The target was a bacterial nucleotidyltransferase domain-containing protein.

Target sequence: MPVRSLTSAVLRWPAREEVLACARRWARALGRRDPVVEEVWCVGSCARGDWGVGSDLDVVVIVGQAPPSPVERRARYEPEGVPVPADLWVYTREEWERLARRSPHVTRRWEAEKLDLLSEGASPTPGRD

Starting minibinder sequence: SKKPFKIMRHILKYYQIGDREMFEEAYKEFKEDRKEYYKYAKSQGLEKEFKEVDKLLDELAKQ

Structure prediction before any mutation:
Amino acid sequence: MPVRSLTSAVLRWPAREEVLACARRWARALGRRDPVVEEVWCVGSCARGDWGVGSDLDVVVIVGQAPPSPVERRARYEPEGVPVPADLWVYTREEWERLARRSPHVTRRWEAEKLDLLSEGASPTPGRD
Amino acid sequence: SKKPFKIMRHILKYYQIGDREMFEEAYKEFKEDRKEYYKYAKSQGLEKEFKEVDKLLDELAKQ
Repeated sequence: MPVRSLTSAVLRWPAREEVLACARRWARALGRRDPVVEEVWCVGSCARGDWGVGSDLDVVVIVGQAPPSPVERRARYEPEGVPVPADLWVYTREEWERLARRSPHVTRRWEAEKLDLLSEGASPTPGRD
Repeated sequence: SKKPFKIMRHILKYYQIGDREMFEEAYKEFKEDRKEYYKYAKSQGLEKEFKEVDKLLDELAKQ
């Protein structure tokens, strides 16, 4: 029983699928209340499936327009209801396109690995259809 | 959060992914309120840590 109890305590780090479900609920609520939101992605280790104890969620929000202040953007778009720490990047479409020209490595990587968090009910578990 | 270390971490994240423009904009904004952030860090007993990360950010901004 001590071993099973310790195993249960270790399982307190949320599973990848639970984190994605929470992130999708948050992202869809955001999209409903903020019409400038165009896309919300999971990127990074969660998107790739490299998930384990201590993993953070990486979220990218693409908007049609945004205040210039990075602090205000974070206050407006910080993920809520997600059971792990989250990193947030907020870009306008124009800023994203400019980043893709100036720093193509990160934008290509994120475009290739991204998981869509905004689509309603159509987001299966990672992998094939 | 408006806590200085979370803000400084986010600034560093922009640098790490290669987004020089957002790094510079975020650091510029942070510097406008640096005295207030330093006062907060000092009140938490984290003056040394604040100065170390701020020095790093300043060095990266000069590149």

All structures and effects on binding described here were predicted by computation, and none was measured.

The first mutant, E21Y, ranked lower than the starting design. On the binder's second helix, E21 had formed salt bridges with two target arginines, R98 and R102, whereas the tyrosine only grazed R98. The binder's Y14 picked up contacts with the target's Y91 and the backbone of V90, but these apparently did not make up for removing a carboxylate from a basic patch.

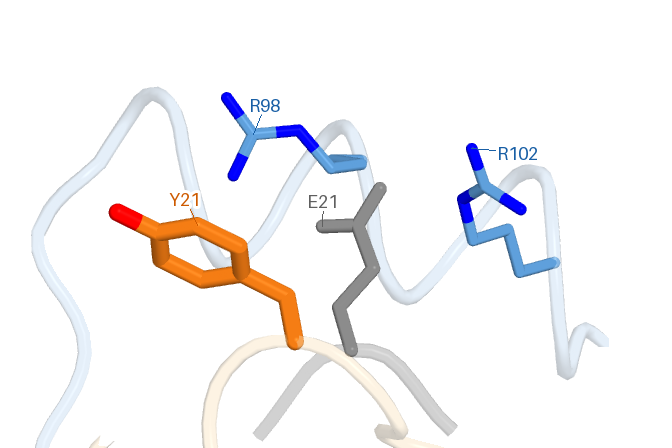
E21Y near the target's R98 and R102, with the old side chain in gray, the new one in orange and target residues in blue. The close-ups each come from a single predicted structure, whose polar contacts are dashed; only those that persist from model to model count as bonds in the text.

H10F/Y14Q/E29L was computed to be strongly unfavorable. In the starting binder, H10 had hydrogen-bonded to the target's R74, Y14 had rested against its W89, and E29 had hydrogen-bonded to its S69 and the backbone of V71. The mutant could not be placed on the target with confidence. It gave up two polar side chains and the aromatic ring at position 14 together, so the cost could not be assigned to one swap.

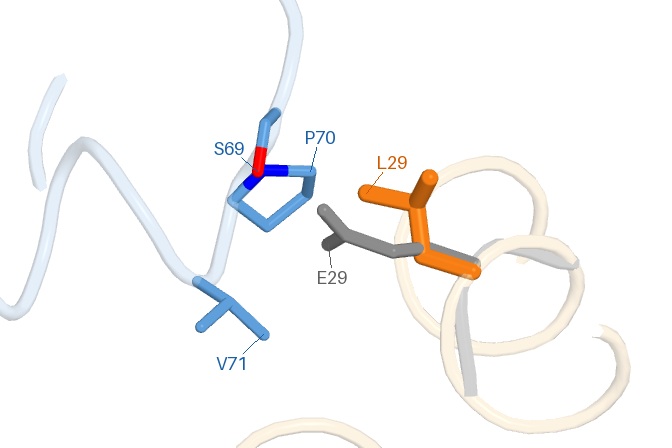
E29L overlaid on the earlier pose, beside the target's S69, P70 and V71.

With K6H/G18V/E29N, computed binding went down sharply. The binder's K6 had paired with the target's E78, and the backbone of G18, in the loop between the binder's first two helices, had hydrogen-bonded to the target's S103. No reliable complex emerged, and any of the swaps could have been responsible: histidine is mostly uncharged, valine restricts a turn more than glycine does, and asparagine has less reach than glutamate.

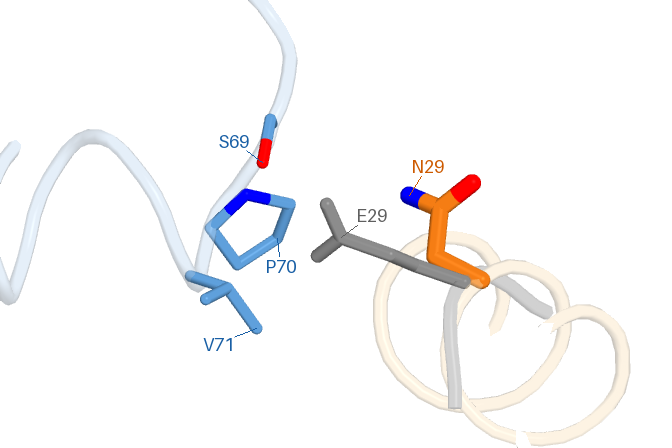
E29N superimposed on the earlier pose, with target residues S69, P70 and V71.

I7T/K13R/E25K was expected to enhance affinity and became the running best. On the binder's first helix, T7 hydrogen-bonded to the target's R74, where isoleucine had made no lasting contact. R13 kept the lysine's contacts with the target's D87 and W89 and added a salt bridge to D58, as a broad guanidinium group is well shaped to do. The binder's Y14 also gained contact with the target's Y91. K25 still lay on the target's P70, although it brought a positive charge near R73. The new polar bonds plausibly explained the gain, but neither I7T nor K13R was tried alone.

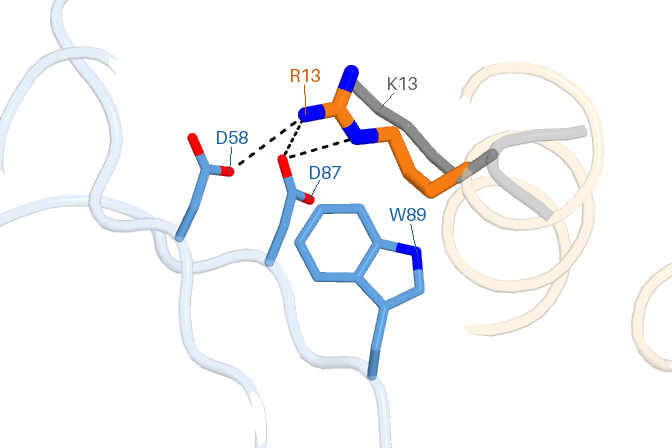
K13R with the target's D58, D87 and W89.

On that background, A26S ranked far lower. Alanine and serine at this position in the binder's second helix both sat against the target's P70, but elsewhere the binder's I17 lost touch with the target's V106. A hydroxyl may have been awkward against the nonpolar proline ring, though the contacts hardly accounted for so large a drop.

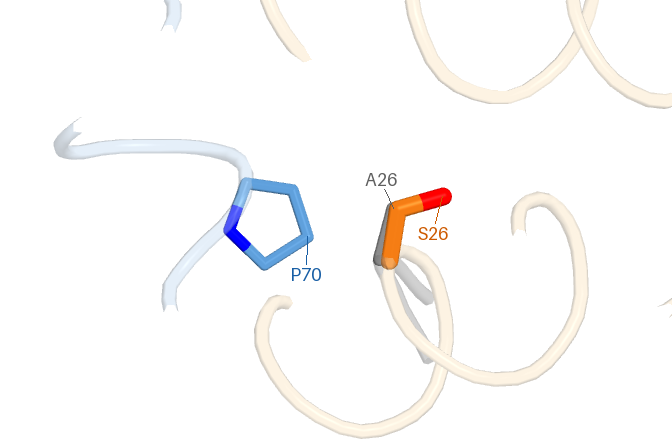
A26S next to the target's P70.

R9K/I17K/G18N was expected to reduce affinity greatly. The binder's R9 had bridged the target's D56 and D87, I17 had nestled among its W89, V106 and W110, and G18 had by now only brushed its S103 and V106. The mutant had no dependable docked position. Putting a charge into the hydrophobic cluster was a likely cause, although the other two swaps could have contributed.

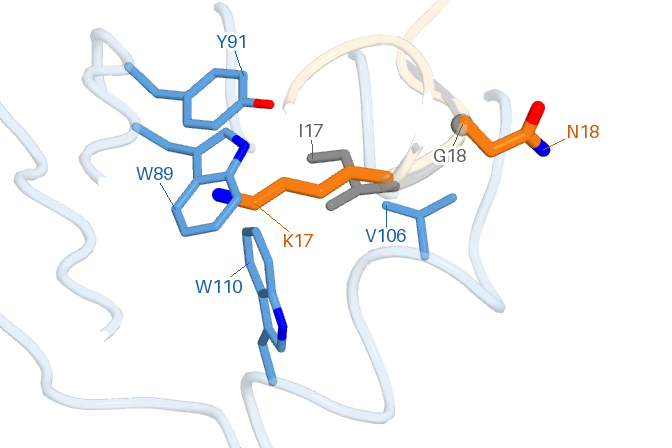
I17K and G18N laid over the earlier pose, with the target's W89, Y91, V106 and W110.

The reversion K25E left computed binding essentially unchanged, so K25 stayed in the running best. Either side chain leaned on the target's P70, and relieving the like-charge approach to its R73 brought no evident benefit. This suggested that charge mattered little at binder position 25, and that the earlier gain had come from T7, R13 or both.

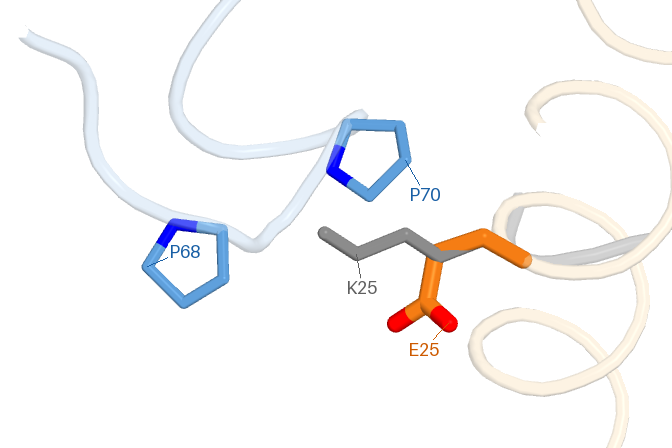
K25E beside target residues P68 and P70.

T7W/R9K/E21K was expected to hurt badly. The swaps removed the threonine that bonded to the target's R74, shortened the side chain spanning its D56 and D87, and reversed the charge facing its R98 and R102. Crowding by tryptophan and repulsion from the two arginines were both reasonable suspects, but without a trustworthy model of the complex they could not be told apart.

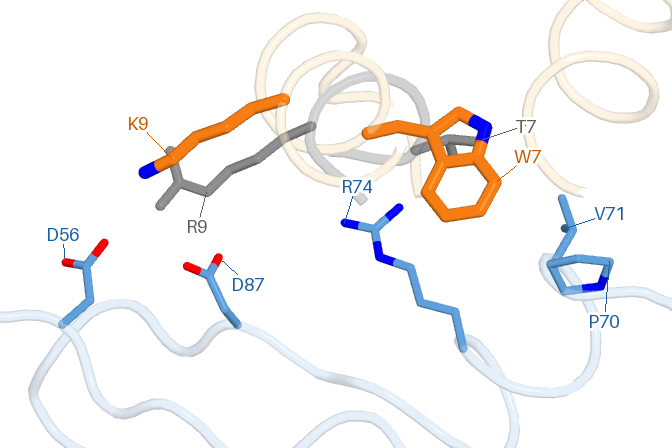
R9K and T7W with the target's D56, P70, V71, R74 and D87.

Computed binding also fell steeply with D19N. From the binder's loop, D19 had hydrogen-bonded to the target's Y91 while lying against both Y91 and L99. Asparagine is almost the same size, yet the mutant found no convincing position on the target. The site therefore seemed to depend on the carboxylate, perhaps because it accepts a hydrogen bond from tyrosine more strongly than an amide does.

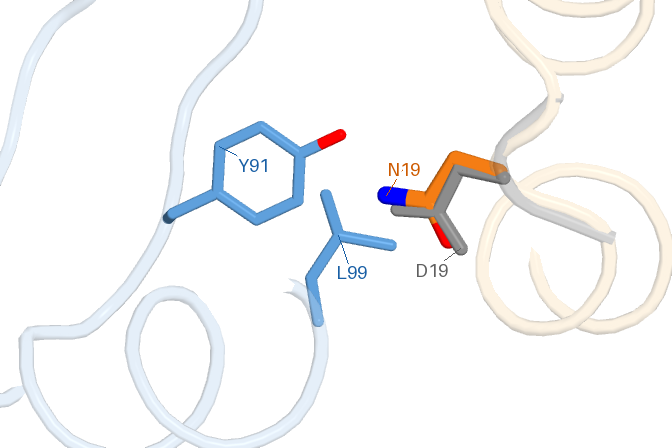
D19N placed on the earlier pose, near the target's Y91 and L99.

R9K/E21A/E29L ranked lower than the running best. The binder's K9 held on to the target's D87 but no longer reached D56, and A21 gave up both salt bridges to the target's arginines. L29 traded its predecessor's hydrogen bonds for nonpolar contact with the target's P68 and P70. The rest of the interface shifted too: the binder's T7 and H10 gained packing, while its R13, I17 and K25 lost the target's D58, V106 and P70, respectively. Taken together, the added packing appeared a poor exchange for what was lost.

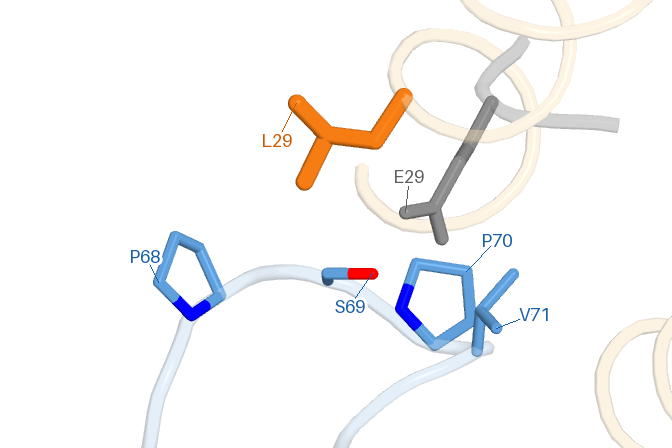
E29L alongside the target's P68, S69, P70 and V71.

I17R, made alone, was computed to be highly unfavorable. The isoleucine near the end of the binder's first helix had fitted against the target's W89, V106 and W110, and with arginine there the binding mode became uncertain. As with the earlier mutant carrying lysine at this position, a long charged side chain seemed ill suited to that hydrophobic surface.

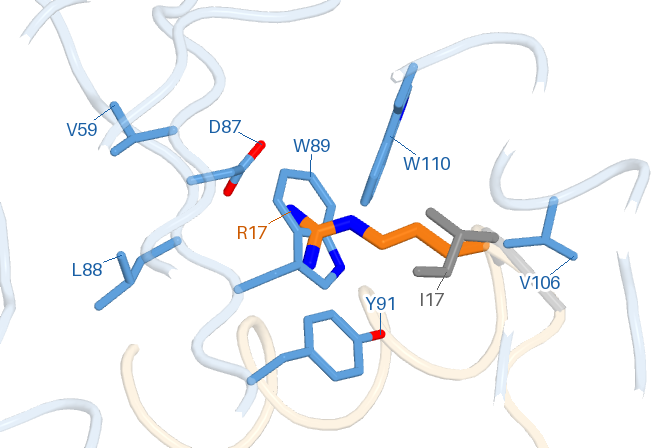
I17R overlaid on the earlier pose, among target residues V59, D87, L88, W89, Y91, V106 and W110.

K25E/A26S/K51L was expected to reduce affinity. The binder's E25 and S26 both stayed on the target's P70, and position 51, on the third helix, made no persistent contact before or after. The binder's Y14, however, lost its packing against the target's Y91. Since K25E alone had been neutral and A26S alone unfavorable, the serine was the probable cause, though the contacts did not reveal why the penalty was smaller here.

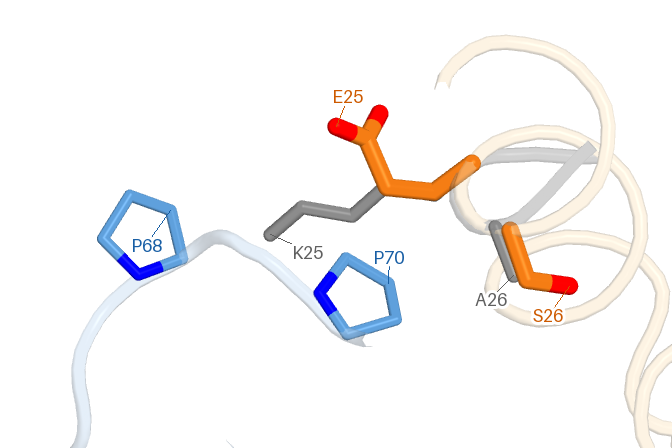
K25E and A26S near the target's P68 and P70.

Q16E ranked higher and was carried into the running best. Neither glutamine nor glutamate at this position in the binder's first helix touched the target consistently, so the contacts offered no explanation. A longer-range electrostatic effect or a change within the binder was possible, but remained a guess.

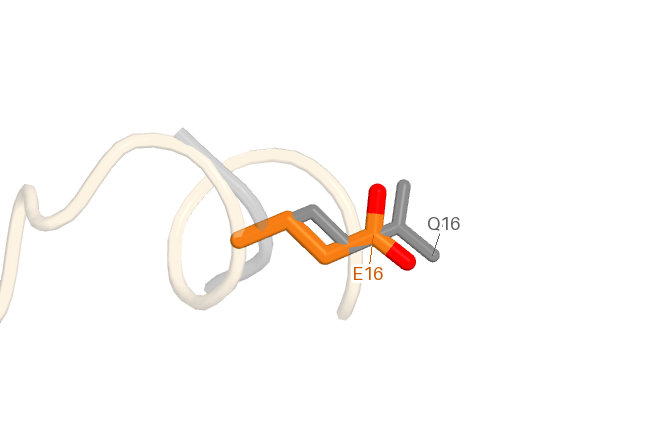
Q16E on the binder, with no target residue close enough to be drawn.

With R13D, computed binding went down. The aspartate still lay against the target's D87 and W89, but the arginine's salt bridges to the target's D58 and D87 were gone, and one carboxylate now sat close to another. Packing alone evidently did not satisfy this acidic patch, where both lysine and arginine had found a partner.

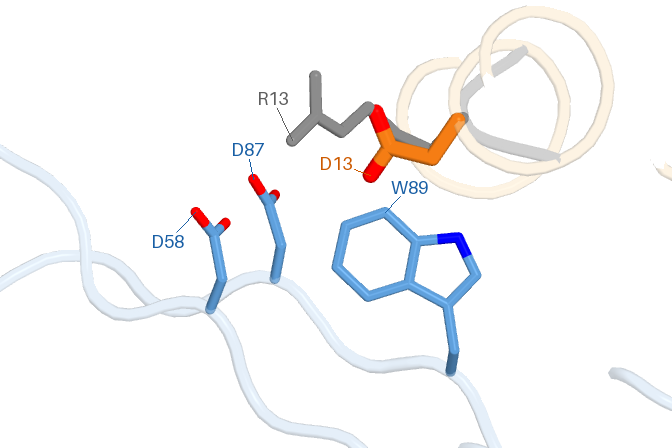
R13D with target residues D58, D87 and W89.

H10M was expected to help, and it joined the running best. By this stage the binder's H10 only rested against the target's R74, without the hydrogen bond seen at the start. Methionine kept that contact and extended it to the target's P70 and V71, probably because a flexible nonpolar chain could follow this surface better than a rigid ring. Phenylalanine had been tried here only alongside two other swaps, so its own effect remained unknown.

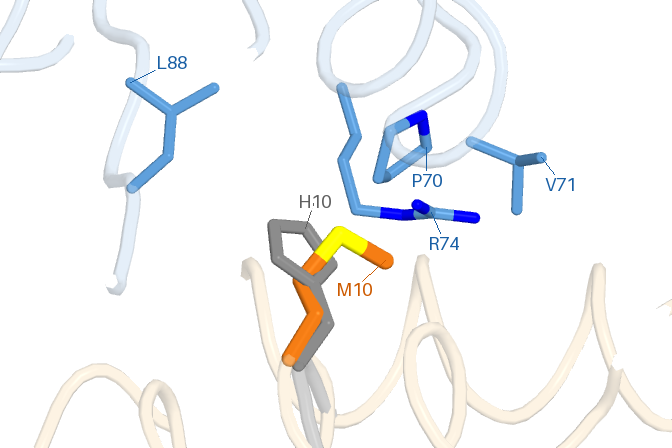
H10M with the target's P70, V71, R74 and L88.

D19V ranked far below the new running best. Valine could not reproduce the aspartate's hydrogen bond to the target's Y91, and its branched side chain may also have strained the binder's loop. The complex was too uncertain for any new contacts to be read.

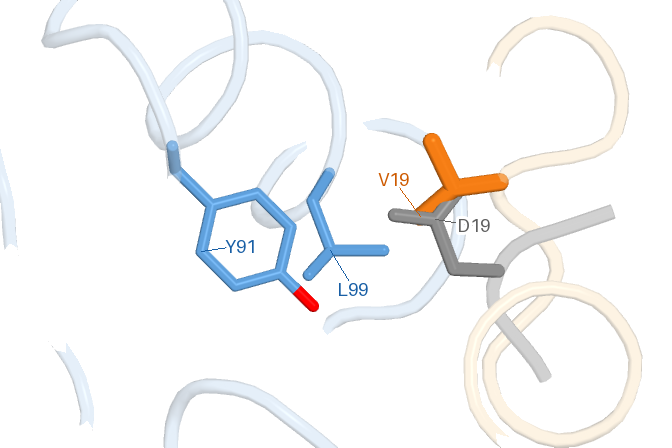
D19V beside the target's Y91 and L99.

D19M, too, was computed to be very unfavorable. Methionine might have been thought compatible with the target's Y91 and L99, but again no well-defined complex resulted. An amide, a branched hydrophobe and a flexible one had now all fared poorly at binder position 19, and the simplest common explanation was the missing carboxylate.

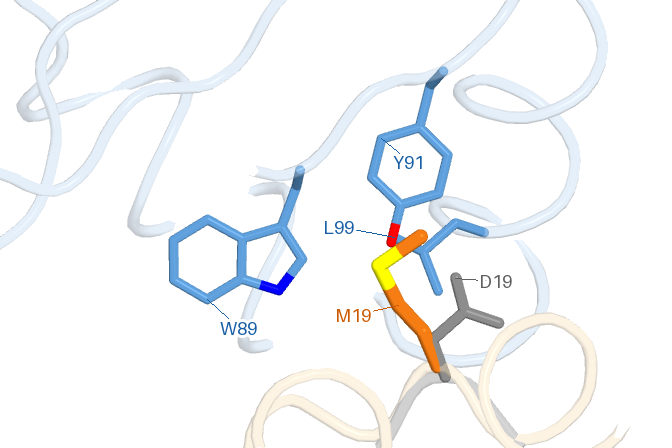
D19M superimposed on the earlier pose, with the target's W89, Y91 and L99.

Y14F ranked about level with the running best and was not adopted. Phenylalanine preserved the ring's packing against the target's W89 and Y91 but lacked the hydrogen bond to the backbone of V90. The binder's E29 also lost its bond to the backbone of the target's V71. The aromatic ring thus appeared to do most of the work at position 14.

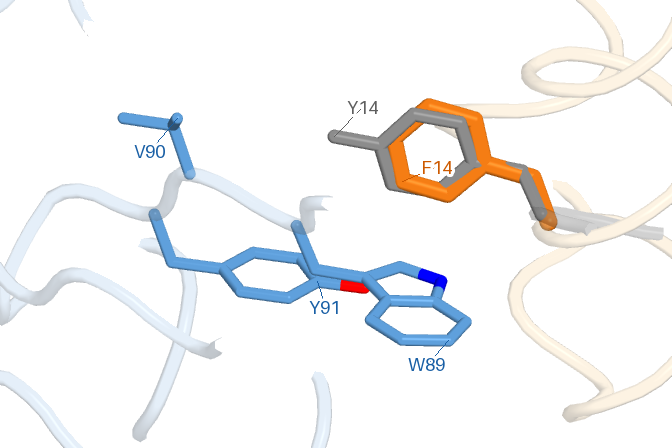
Y14F against target residues W89, V90 and Y91.

The best design overall carried I7T/H10M/K13R/Q16E/E25K. It ranked far higher than the starting design, and its interface was predicted with confidence.

Final sequence: SKKPFKTMRMILRYYEIGDREMFEKAYKEFKEDRKEYYKYAKSQGLEKEFKEVDKLLDELAKQ

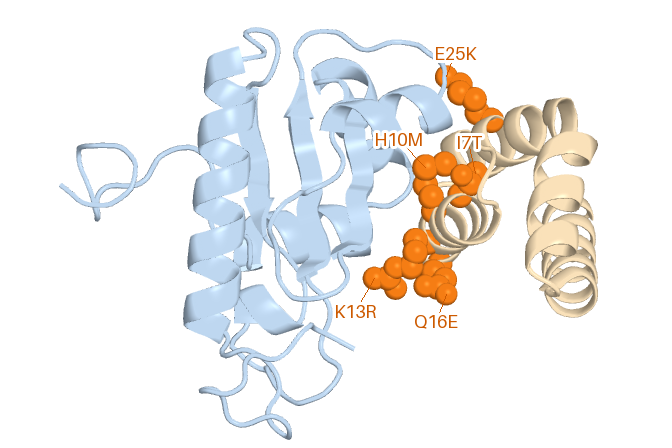
The whole final complex, with the target in pale blue, the binder in pale orange and the side chains that differ from the start as orange spheres.

For this target, the predictions favored a first helix that presented positive charges to the target's acidic residues: binder K6 to E78, R9 to D56 and D87, and R13 to D58 and D87. Arginine reached two aspartates where lysine reached one, although that difference was never tested in isolation. The same helix supplied the nonpolar core, with a flexible M10 against the target's P70, V71 and R74, an aromatic ring at position 14 against its W89 and Y91, and an aliphatic I17 against its W89, V106 and W110. A small polar T7 added a hydrogen bond to the target's R74, and glutamate was preferred at position 16 for no visible reason.

In the binder's loop, the predictions strongly favored aspartate at position 19, facing the target's Y91, and kept G18, which was only ever replaced in combination. On the second helix, they favored an acidic E21 opposite the target's R98 and R102 and a small nonpolar A26 beside M22 on the target's P70. E29 retained its hydrogen bonds to the target's S69 and V71, while position 25 accepted either charge. The changes to avoid, by these predictions, were a positive charge at binder position 17, an acid at 13, serine at 26, and loss of the carboxylate at 19 or 21.